Biochemist: The target is the transcriptional regulator MntR from an unclassified Treponema.

Target sequence: MTQSLEDYLEVIGNLKNTNNNPRVKDIAAILKVSKPSVHTALHQLENKGMITHEHYGAITITKEGFKRYSDIKHRHDTLKQYLLQVLSVSAENAEKDACEMEHKMSDETFSKFEAKLAEHISSI

Starting minibinder: DELKKLYAFIRLVSEGRMPSTERLKLKGFTFVIFFDFDGGKLIANVYVYDEDDDKNADEPFRESFFRVEADDPEELYRRIVSEMERYLANQ

Folding the sequences together gives this model.
């Protein structure tokens, strides 16, 4: 799955997790993309088995989609917390940098970030 | 230890009052915990899945969810652990 599609899946999952029904206009606003671009991404996510459409355009996450979303979200939040807590990076830059880092990091490197964050938290 | 890590993370999230996500692996299951806040309450929305279950991957994800609330991190931890243990006992 592409980095762009991962960003779309993360937004969809975040909306579902906060009891909001994902709507094309909301996804477009969050990602700062056009509505046609959102429609294209939704079609691609459905073709990859990450979401389904119900009657009247409702978006539902599949079991495989949720597993992928939860991994992306966990990486995002772990990296953001590391930047905030260990490196004292500003909230704005921590969010921006976590978004960029989460897609291209090996499992080994991420595990090291996770372990270091856990060590840091336990020492406080 | 996964549970020791969970408690430390709950303390961090409650002190910073910042939504965040944590994952735990217990007895072949993955628990995904979304921490949040509402009106001074600490909130955890918890999802669970079997790491080895590839069956029905295309089906809608509709269940395997529990929500707990607490006024303080120690109570939130106890409620999360209680619900996880209840889930595992029924498997």
């Amino acid at each position: 799955m592409t980095q762009s599609l991962e960003d779309y899946l993360e937004v969809i999952g975040n909306l579902k997790n906060t009891n909001n029904n994902p709507r094309v206009k909301d996804i477009a606003a969050i990602l700062k993309v056009s509505k046609p671009s959102v429609h294209t991404a939704l079609h691609q996510l459905e073709n990859k088995g990450m979401i389904t459409h119900e009657h009247y355009g409702a978006i539902t996450i599949t079991k495989e989609g949720f597993k992928r979303y939860s991994d992306i979200k966990h990486r995002h939040d772990t990296l953001k917390q590391y930047l905030l807590q260990v490196l004292s990076v500003s909230a704005e830059n921590a969010e921006k940098d976590a978004c960029e880092m989460e897609h291209k990091m090996s499992d080994e490197t991420f595990s090291k970030f996770e372990a270091k964050l856990a060590e840091h938290i336990s020492s406080i | 230890d996964e549970l020791k890590k969970l408690y430390a993370f709950i303390r961090l999230v409650s002190e910073g009052r910042m939504p965040s996500t944590e994952r735990l692996k217990l007895k072949g299951f993955t628990f995904v915990i979304f921490f949040d806040f509402d009106g001074g309450k600490l909130i955890a929305n918890v999802y669970v899945y079997d790491e080895d279950d590839d069956k029905n991957a295309d089906e809608p994800f509709r269940e395997s969810f529990f929500r707990v609330e607490a006024d303080d991190p120690e109570e939130l931890y106890r409620r999360i652990v209680s619900e996880m243990e209840r889930y595992l006992a029924n498997q």

Structural biologist: The structures and binding effects here all come from computation, and none is an experimental finding.

Biochemist: What does the mutant with R23L, in the binder's first strand, and D53K, in a loop, do?

Structural biologist: It is expected to enhance affinity. L23 gives up arginine's salt bridge to the target's D71 but still rests against H74, while K53 loses a backbone hydrogen bond to the target's K67. Binder T21 gains a backbone hydrogen bond to H74, so the strand may sit better, though neither change can be credited alone. This mutant becomes the template.

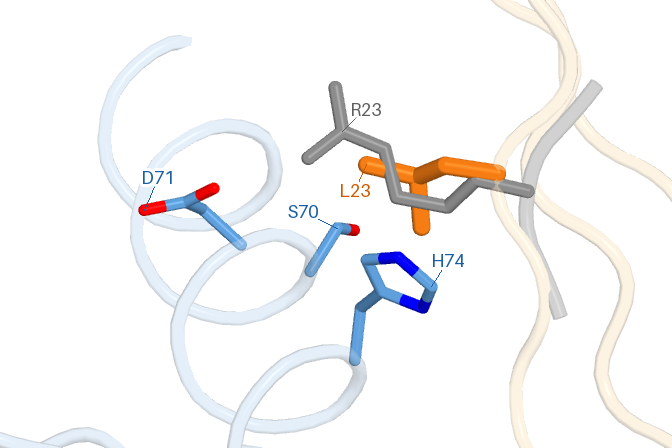
R23L near the target's S70, D71 and H74, with the old side chain gray, the new one orange and target residues blue. These views use one predicted model apiece and draw its polar contacts as dashes; a bond that most other predictions lack is treated as absent in the text.

Biochemist: And R11W in the first helix, with Y49E in the third strand?

Structural biologist: That pair is expected to hurt, so the template stays. R11 hydrogen-bonds to the backbone of the target's I124, whereas tryptophan finds no lasting partner. Y49 lies against the target's K67; glutamate drops that contact and puts negative charge near D71. Either could be responsible.

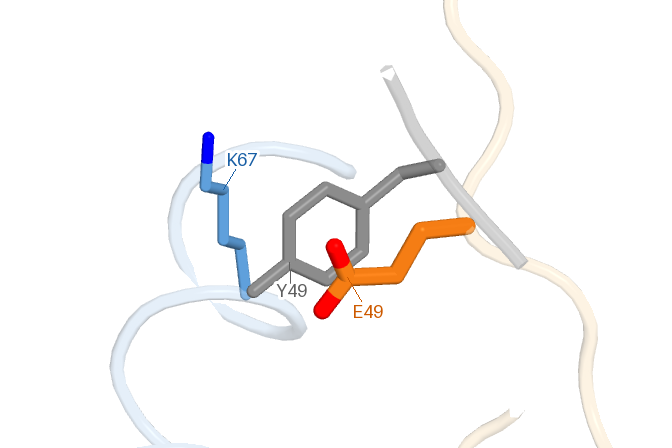
Y49E beside the target's K67.

Biochemist: What about K5Y in the first helix and A57L in a loop?

Structural biologist: Predicted affinity is essentially unchanged, and neither is kept. K5 only grazes the target's E114 and A118 in this template, and tyrosine settles against A118 without evident benefit. Binder position 57 merely brushes the target's E64 with either side chain.

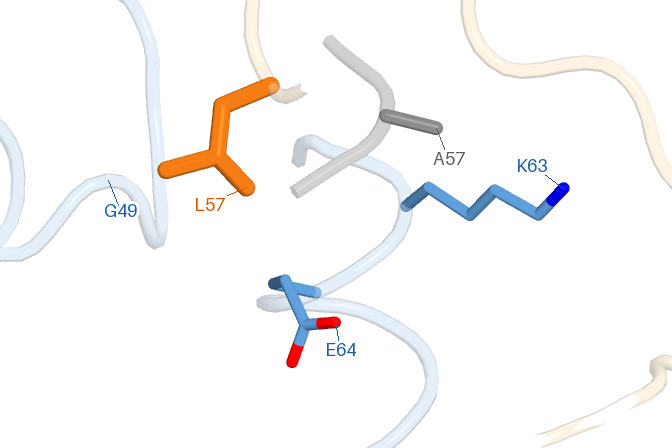
A57L with the target's G49, K63 and E64.

Biochemist: Suppose the second strand takes V32N and the third Y49R.

Structural biologist: The complex is predicted to be strongly destabilized. In the template, V32 sits on the target's F66 and S70, and Y49 on K67. The mutant has no reliable binding arrangement, so its contacts are unknown. Polar asparagine may suit F66 poorly, and arginine could repel K67. Both are discarded.

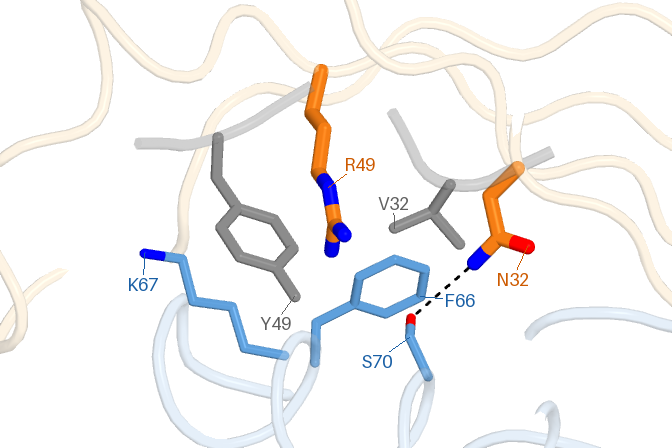
V32N and Y49R with the target's F66, K67 and S70.

Biochemist: How do K4R and F9A, both in the first helix, fare?

Structural biologist: They are expected to make little difference, and the template stands. Position 4 has no stable contact either way. Alanine loses the contacts F9 makes with the target's L117 and I121, but binder R11 now leans on I121. The ring seems dispensable in this setting.

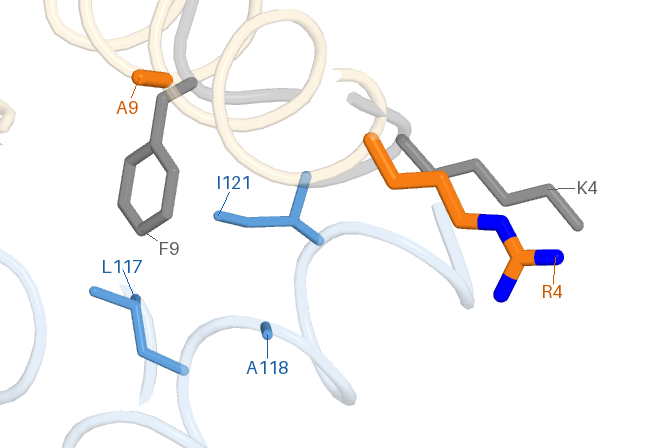
F9A and K4R with the target's L117, A118 and I121.

Biochemist: What happens with S20Y alone, in the first strand?

Structural biologist: This change is predicted to stabilize the complex. Serine hardly reaches the target's D77, while tyrosine lies across D77, T78 and Q81 and hydrogen-bonds to T78. A broad ring with a polar tip plausibly suits this polar stretch of helix, even though binder M18 loses contact with the target's L84. Y20 joins the template.

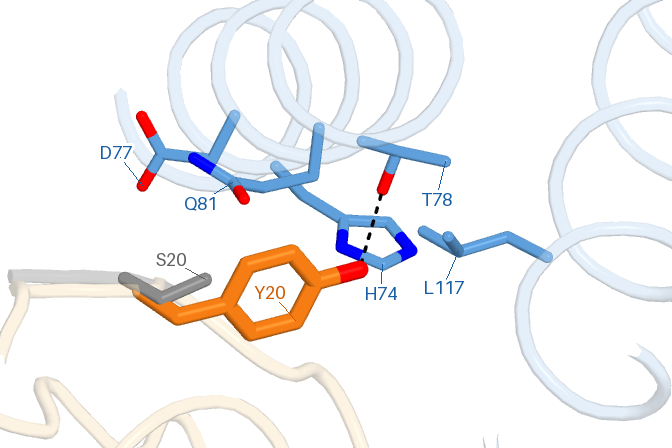
S20Y among the target's H74, D77, T78, Q81 and L117.

Biochemist: And the loop change D54E, which keeps the charge?

Structural biologist: It is expected to reduce affinity and is left out. D54 forms a salt bridge with the target's K63, which glutamate fails to keep, and binder A57 and E59 also lose contacts with that lysine. An extra methylene apparently misplaces the carboxylate and unsettles the loop.

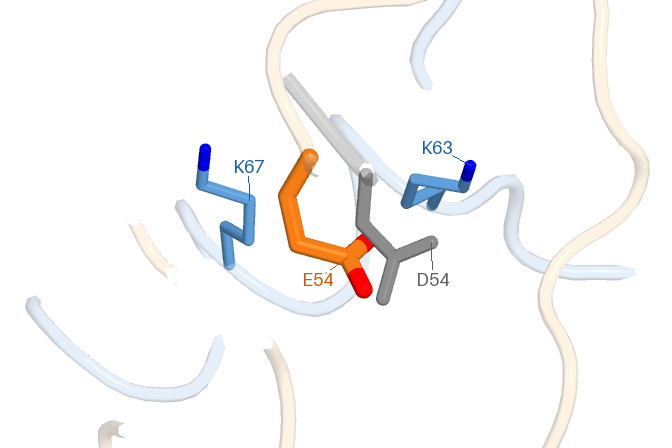
D54E near the target's K63 and K67.

Biochemist: What does K5G do in the first helix?

Structural biologist: It is expected to hurt badly, so K5 stays. In this template the lysine forms a salt bridge with the target's E114, and glycine offers no contact. Yet the mutant with tyrosine here held level without that charge, so I suspect glycine's tendency to loosen helices matters more.

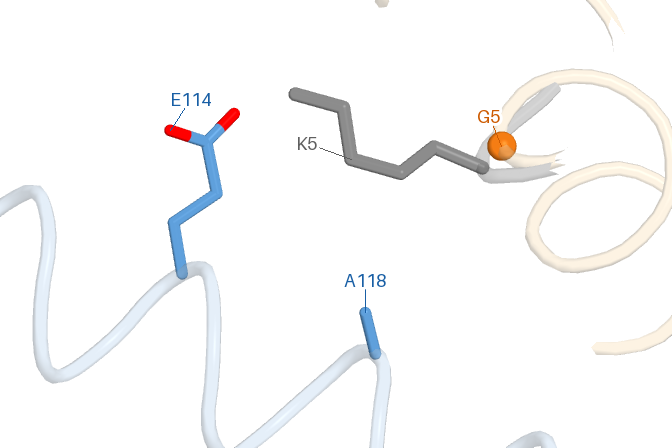
K5G with the target's E114 and A118.

Biochemist: How about K55H, in the loop after the third strand?

Structural biologist: A large drop in affinity is expected, and the change is rejected. K55 only skims the target's E64 and K67, and histidine makes no persistent contact. So small a difference in contacts doesn't explain the result.

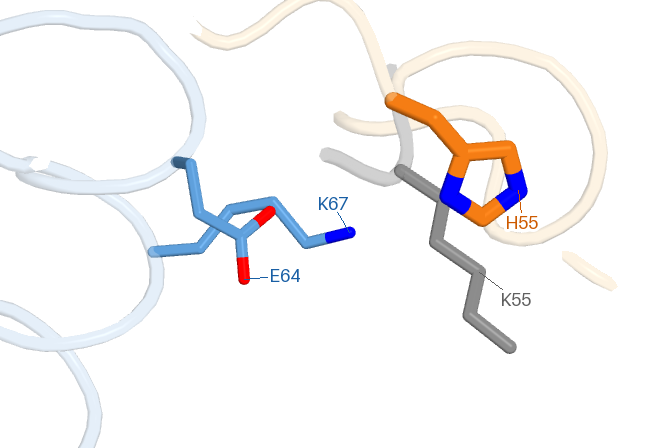
K55H near the target's E64 and K67.

Biochemist: What comes of A8L and L12I, a turn apart on the first helix?

Structural biologist: Together they are expected to help, and both enter the template. A8 touches the target's I121, while leucine reaches A118 as well. L12 contacts the target's Q81, Q85 and I121; isoleucine covers Q81, L117 and I121, and its backbone hydrogen-bonds to Q85. Binder R11 and E15 also close onto I121. Better coverage of this hydrophobic patch probably outweighs the loss of the salt bridge from binder K5 to E114.

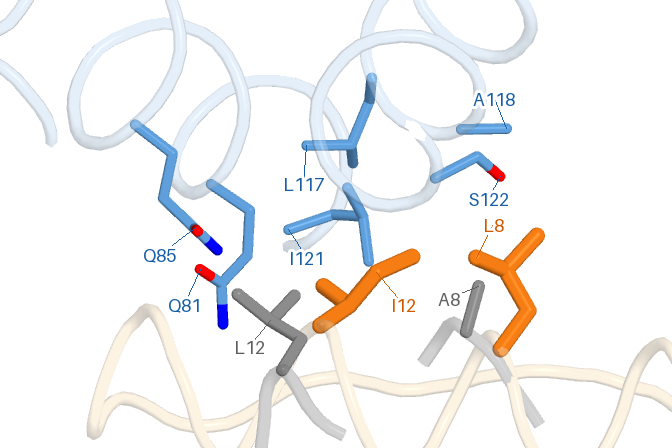
L12I and A8L with the target's Q81, Q85, L117, A118, I121 and S122.

Biochemist: And R11F with I12Q, on that same helix?

Structural biologist: These are predicted to destabilize the complex severely, and neither is carried forward. Phenylalanine loses R11's packing on the target's I121 and its hydrogen bonds to the backbone of I121 and I124. Q12 hydrogen-bonds to the target's Q85 and still touches I121, but leaves Q81 and L117. Binder L8 comes away too. A polar amide likely suits this patch poorly, though the lost arginine may contribute.

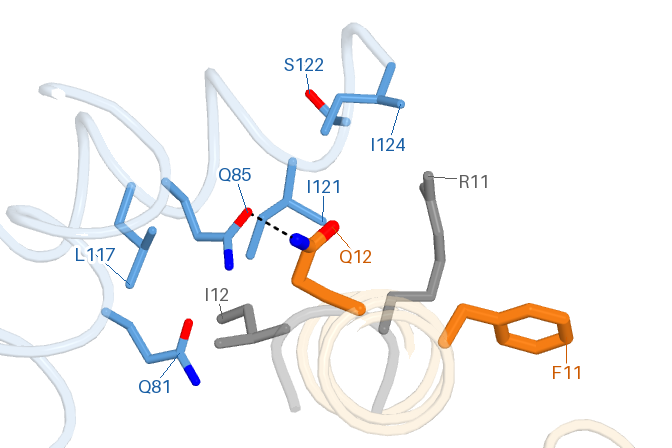
I12Q and R11F with the target's Q81, Q85, L117, I121, S122 and I124.

Biochemist: What about F37R in the second strand and R62D in a loop?

Structural biologist: Expected affinity falls sharply, so the template is retained. Neither original residue holds the target, R37 doesn't either, and D62 just brushes the target's K63. Binder L8, I12 and E15 all lose contacts, so the effect may be indirect, perhaps through a disturbed binder fold.

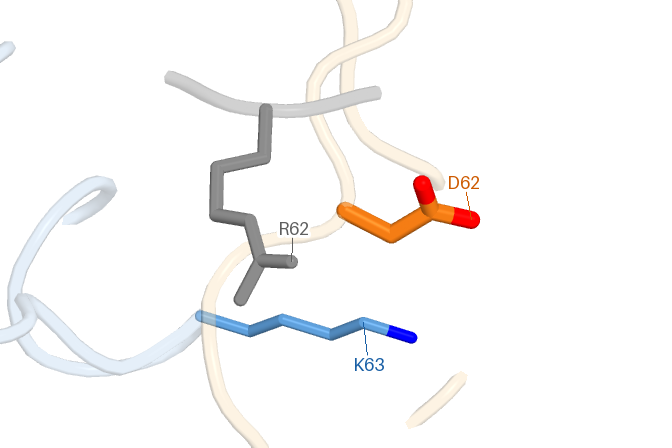
R62D near the target's K63, with the old binder laid onto the new pose.

Biochemist: Take V13G in the first helix with E51K in a loop.

Structural biologist: That mutant is expected to hurt and is set aside. Position 13 scarcely meets the target's Q81 before or after, but E51 forms a salt bridge with the target's K67 that lysine cannot make. The charge reversal is a plausible cause, as is glycine weakening the helix.

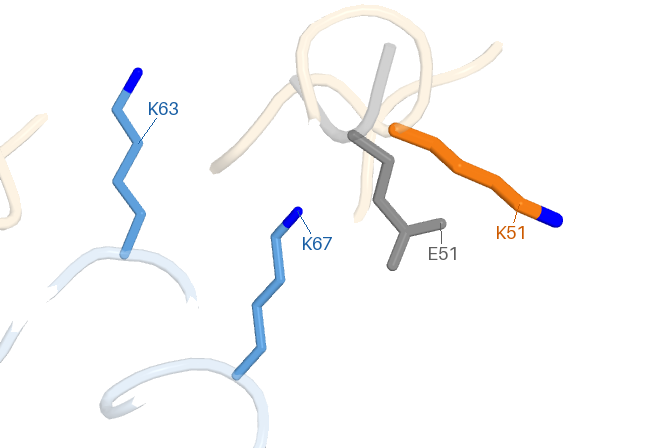
E51K with the target's K63 and K67.

Biochemist: What does D58P do in its loop?

Structural biologist: It is predicted to leave the complex about as stable, and it isn't adopted. Neither residue engages the target consistently, and the loop seems to accommodate proline's rigidity.

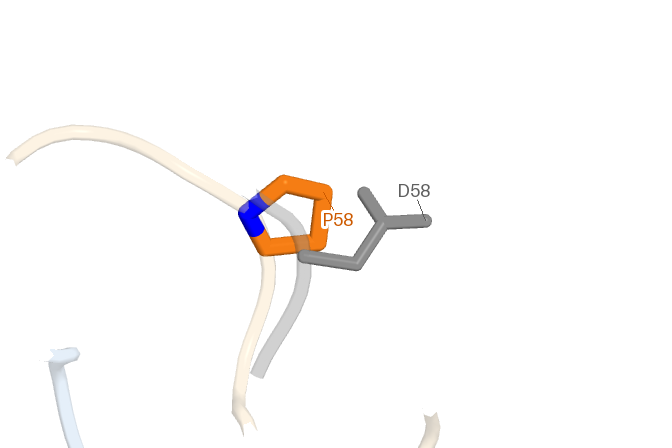
D58P, with no target residue close enough to be drawn.

Biochemist: And M18F, in the loop after the first helix?

Structural biologist: It is expected to reduce affinity greatly, so M18 remains. Methionine nestles against the target's K80, L84 and A91, with a backbone hydrogen bond to Q81. Phenylalanine touches only Q81, and binder L8 and R11 lose contacts as well. The site probably accepts a slender, flexible chain more readily than a rigid ring.

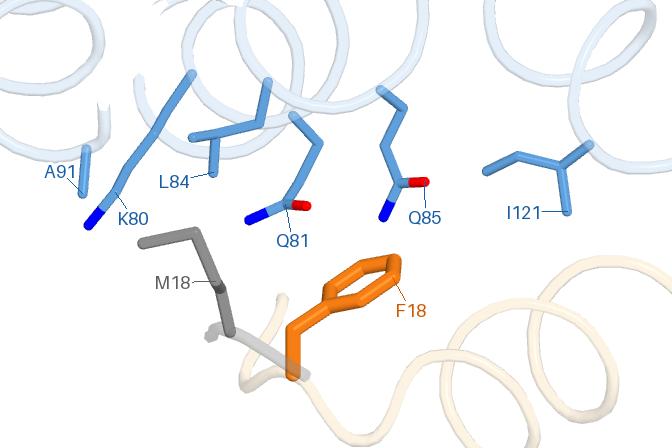
M18F among the target's K80, Q81, L84, Q85, A91 and I121.

Biochemist: What if D58P comes with another loop change, D52E?

Structural biologist: No appreciable effect on affinity is expected, and the template is unchanged. Position 52 stays clear of the target with either acid, and P58 only grazes the target's T52 and T62.

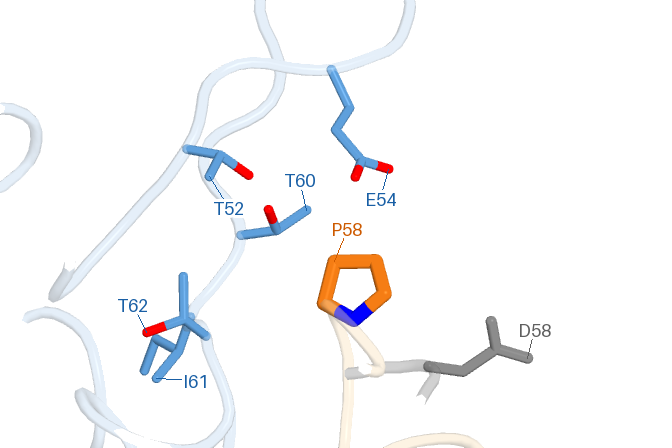
D58P near the target's T52, E54, T60, I61 and T62, with the old binder laid onto the new pose.

Biochemist: How does I12L, restoring the helix's leucine, fare with E22A in the first strand?

Structural biologist: The pair is expected neither to help nor to hurt, and isn't kept. L12 contacts the target's Q81, Q85 and I121, losing L117 and the backbone hydrogen bond. A22 removes a negative charge near the target's E114 but gives up most contact with H74. These effects may cancel, or leucine may simply serve as well as isoleucine.

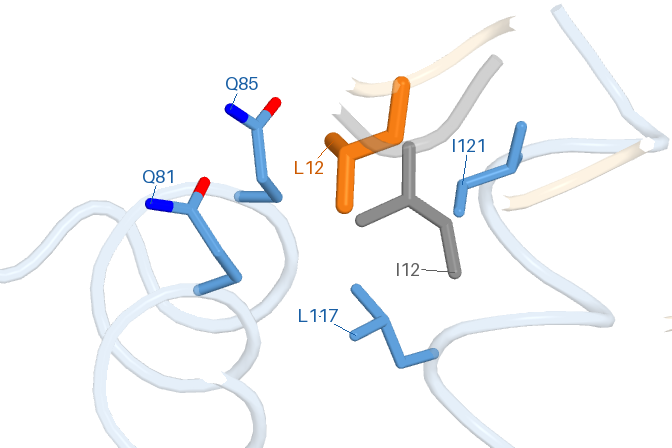
I12L with the target's Q81, Q85, L117 and I121.

Biochemist: And I12P with G16K, both in the first helix?

Structural biologist: They are predicted to destabilize the complex heavily, and the template stays. No trustworthy bound structure emerges, so I can only infer why. Proline could break the helix where I12 meets the target's L117 and I121, and lysine may crowd the target's Q81, L84 and Q85, which G16 just skirts.

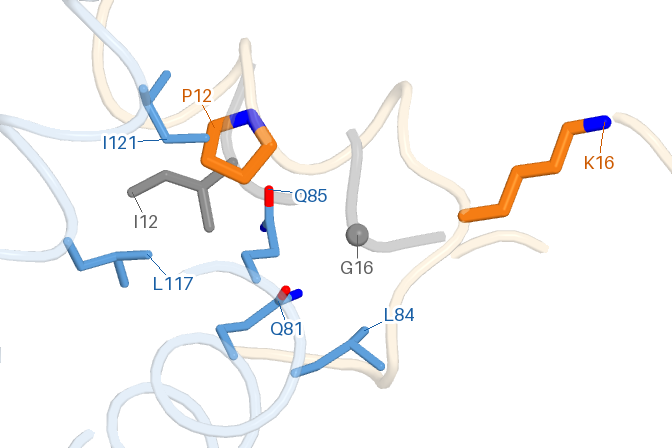
I12P and G16K laid onto the earlier design's pose, with the target's Q81, L84, Q85, L117 and I121.

Biochemist: What about V32R in the second strand and F61Y in a loop?

Structural biologist: Predicted affinity holds about level, so neither is adopted. R32 trades valine's packing on the target's F66 and S70 for contact with K67, a hydrogen bond to S70 and a salt bridge to D71. F61 fits among the target's K16, N17, I61, F66 and Y69, whereas tyrosine rests only on K63. A gain may be masking a loss, but evidently position 32 can accept a polar residue.

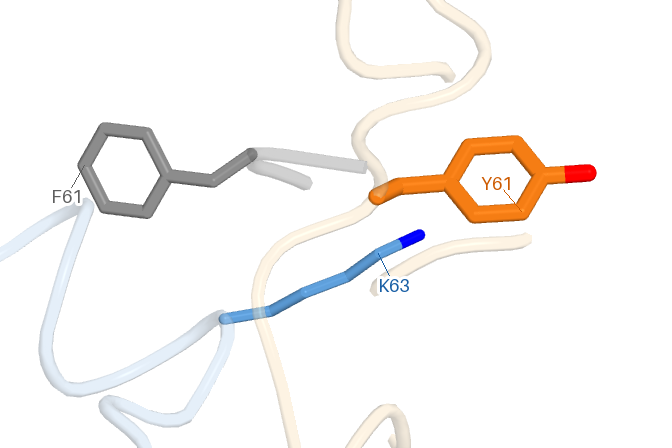
F61Y beside the target's K63, with the old binder laid onto the new pose.

Biochemist: Which design comes out best overall?

Structural biologist: The template carrying A8L, L12I, S20Y, R23L and D53K. It is expected to bind far better than the starting design, and its interface is predicted with confidence.

Final sequence: DELKKLYLFIRIVSEGRMPYTELLKLKGFTFVIFFDFDGGKLIANVYVYDEDKDKNADEPFRESFFRVEADDPEELYRRIVSEMERYLANQ

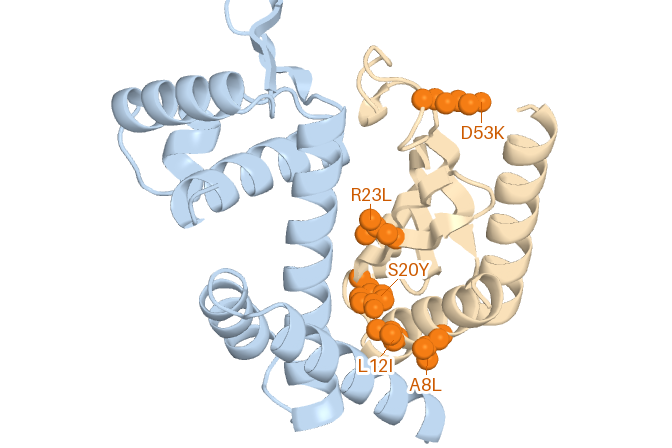
The final complex, with the target pale blue, the binder pale orange and side chains that differ from the start as orange spheres.

Biochemist: So what does this target want from a binder?

Structural biologist: The predictions favor aliphatic side chains at binder positions 8 and 12, covering the target's L117, A118 and I121, with R11 hydrogen-bonding to the target's backbone nearby. They favor flexible methionine at 18 against the target's L84, and tyrosine at 20 across D77, T78 and Q81, beside binder T21 and its hydrogen bonds to H74 and D77. Binder V32, F34, Y47, Y49 and F61 surround the target's F66, although 32 and 61 tolerate a joint change. In the binder's loop, the predictions favor keeping D54, K55 and E51, which pairs with the target's K67.

They disfavor glycine at binder position 5, a phenyl ring at 18 and a longer acid at 54. With less certainty, because these changes come in pairs, they also disfavor aromatics at 11, glutamine or proline at 12, glycine at 13, lysine at 16 or 51, charged residues at 49, and F37R with R62D.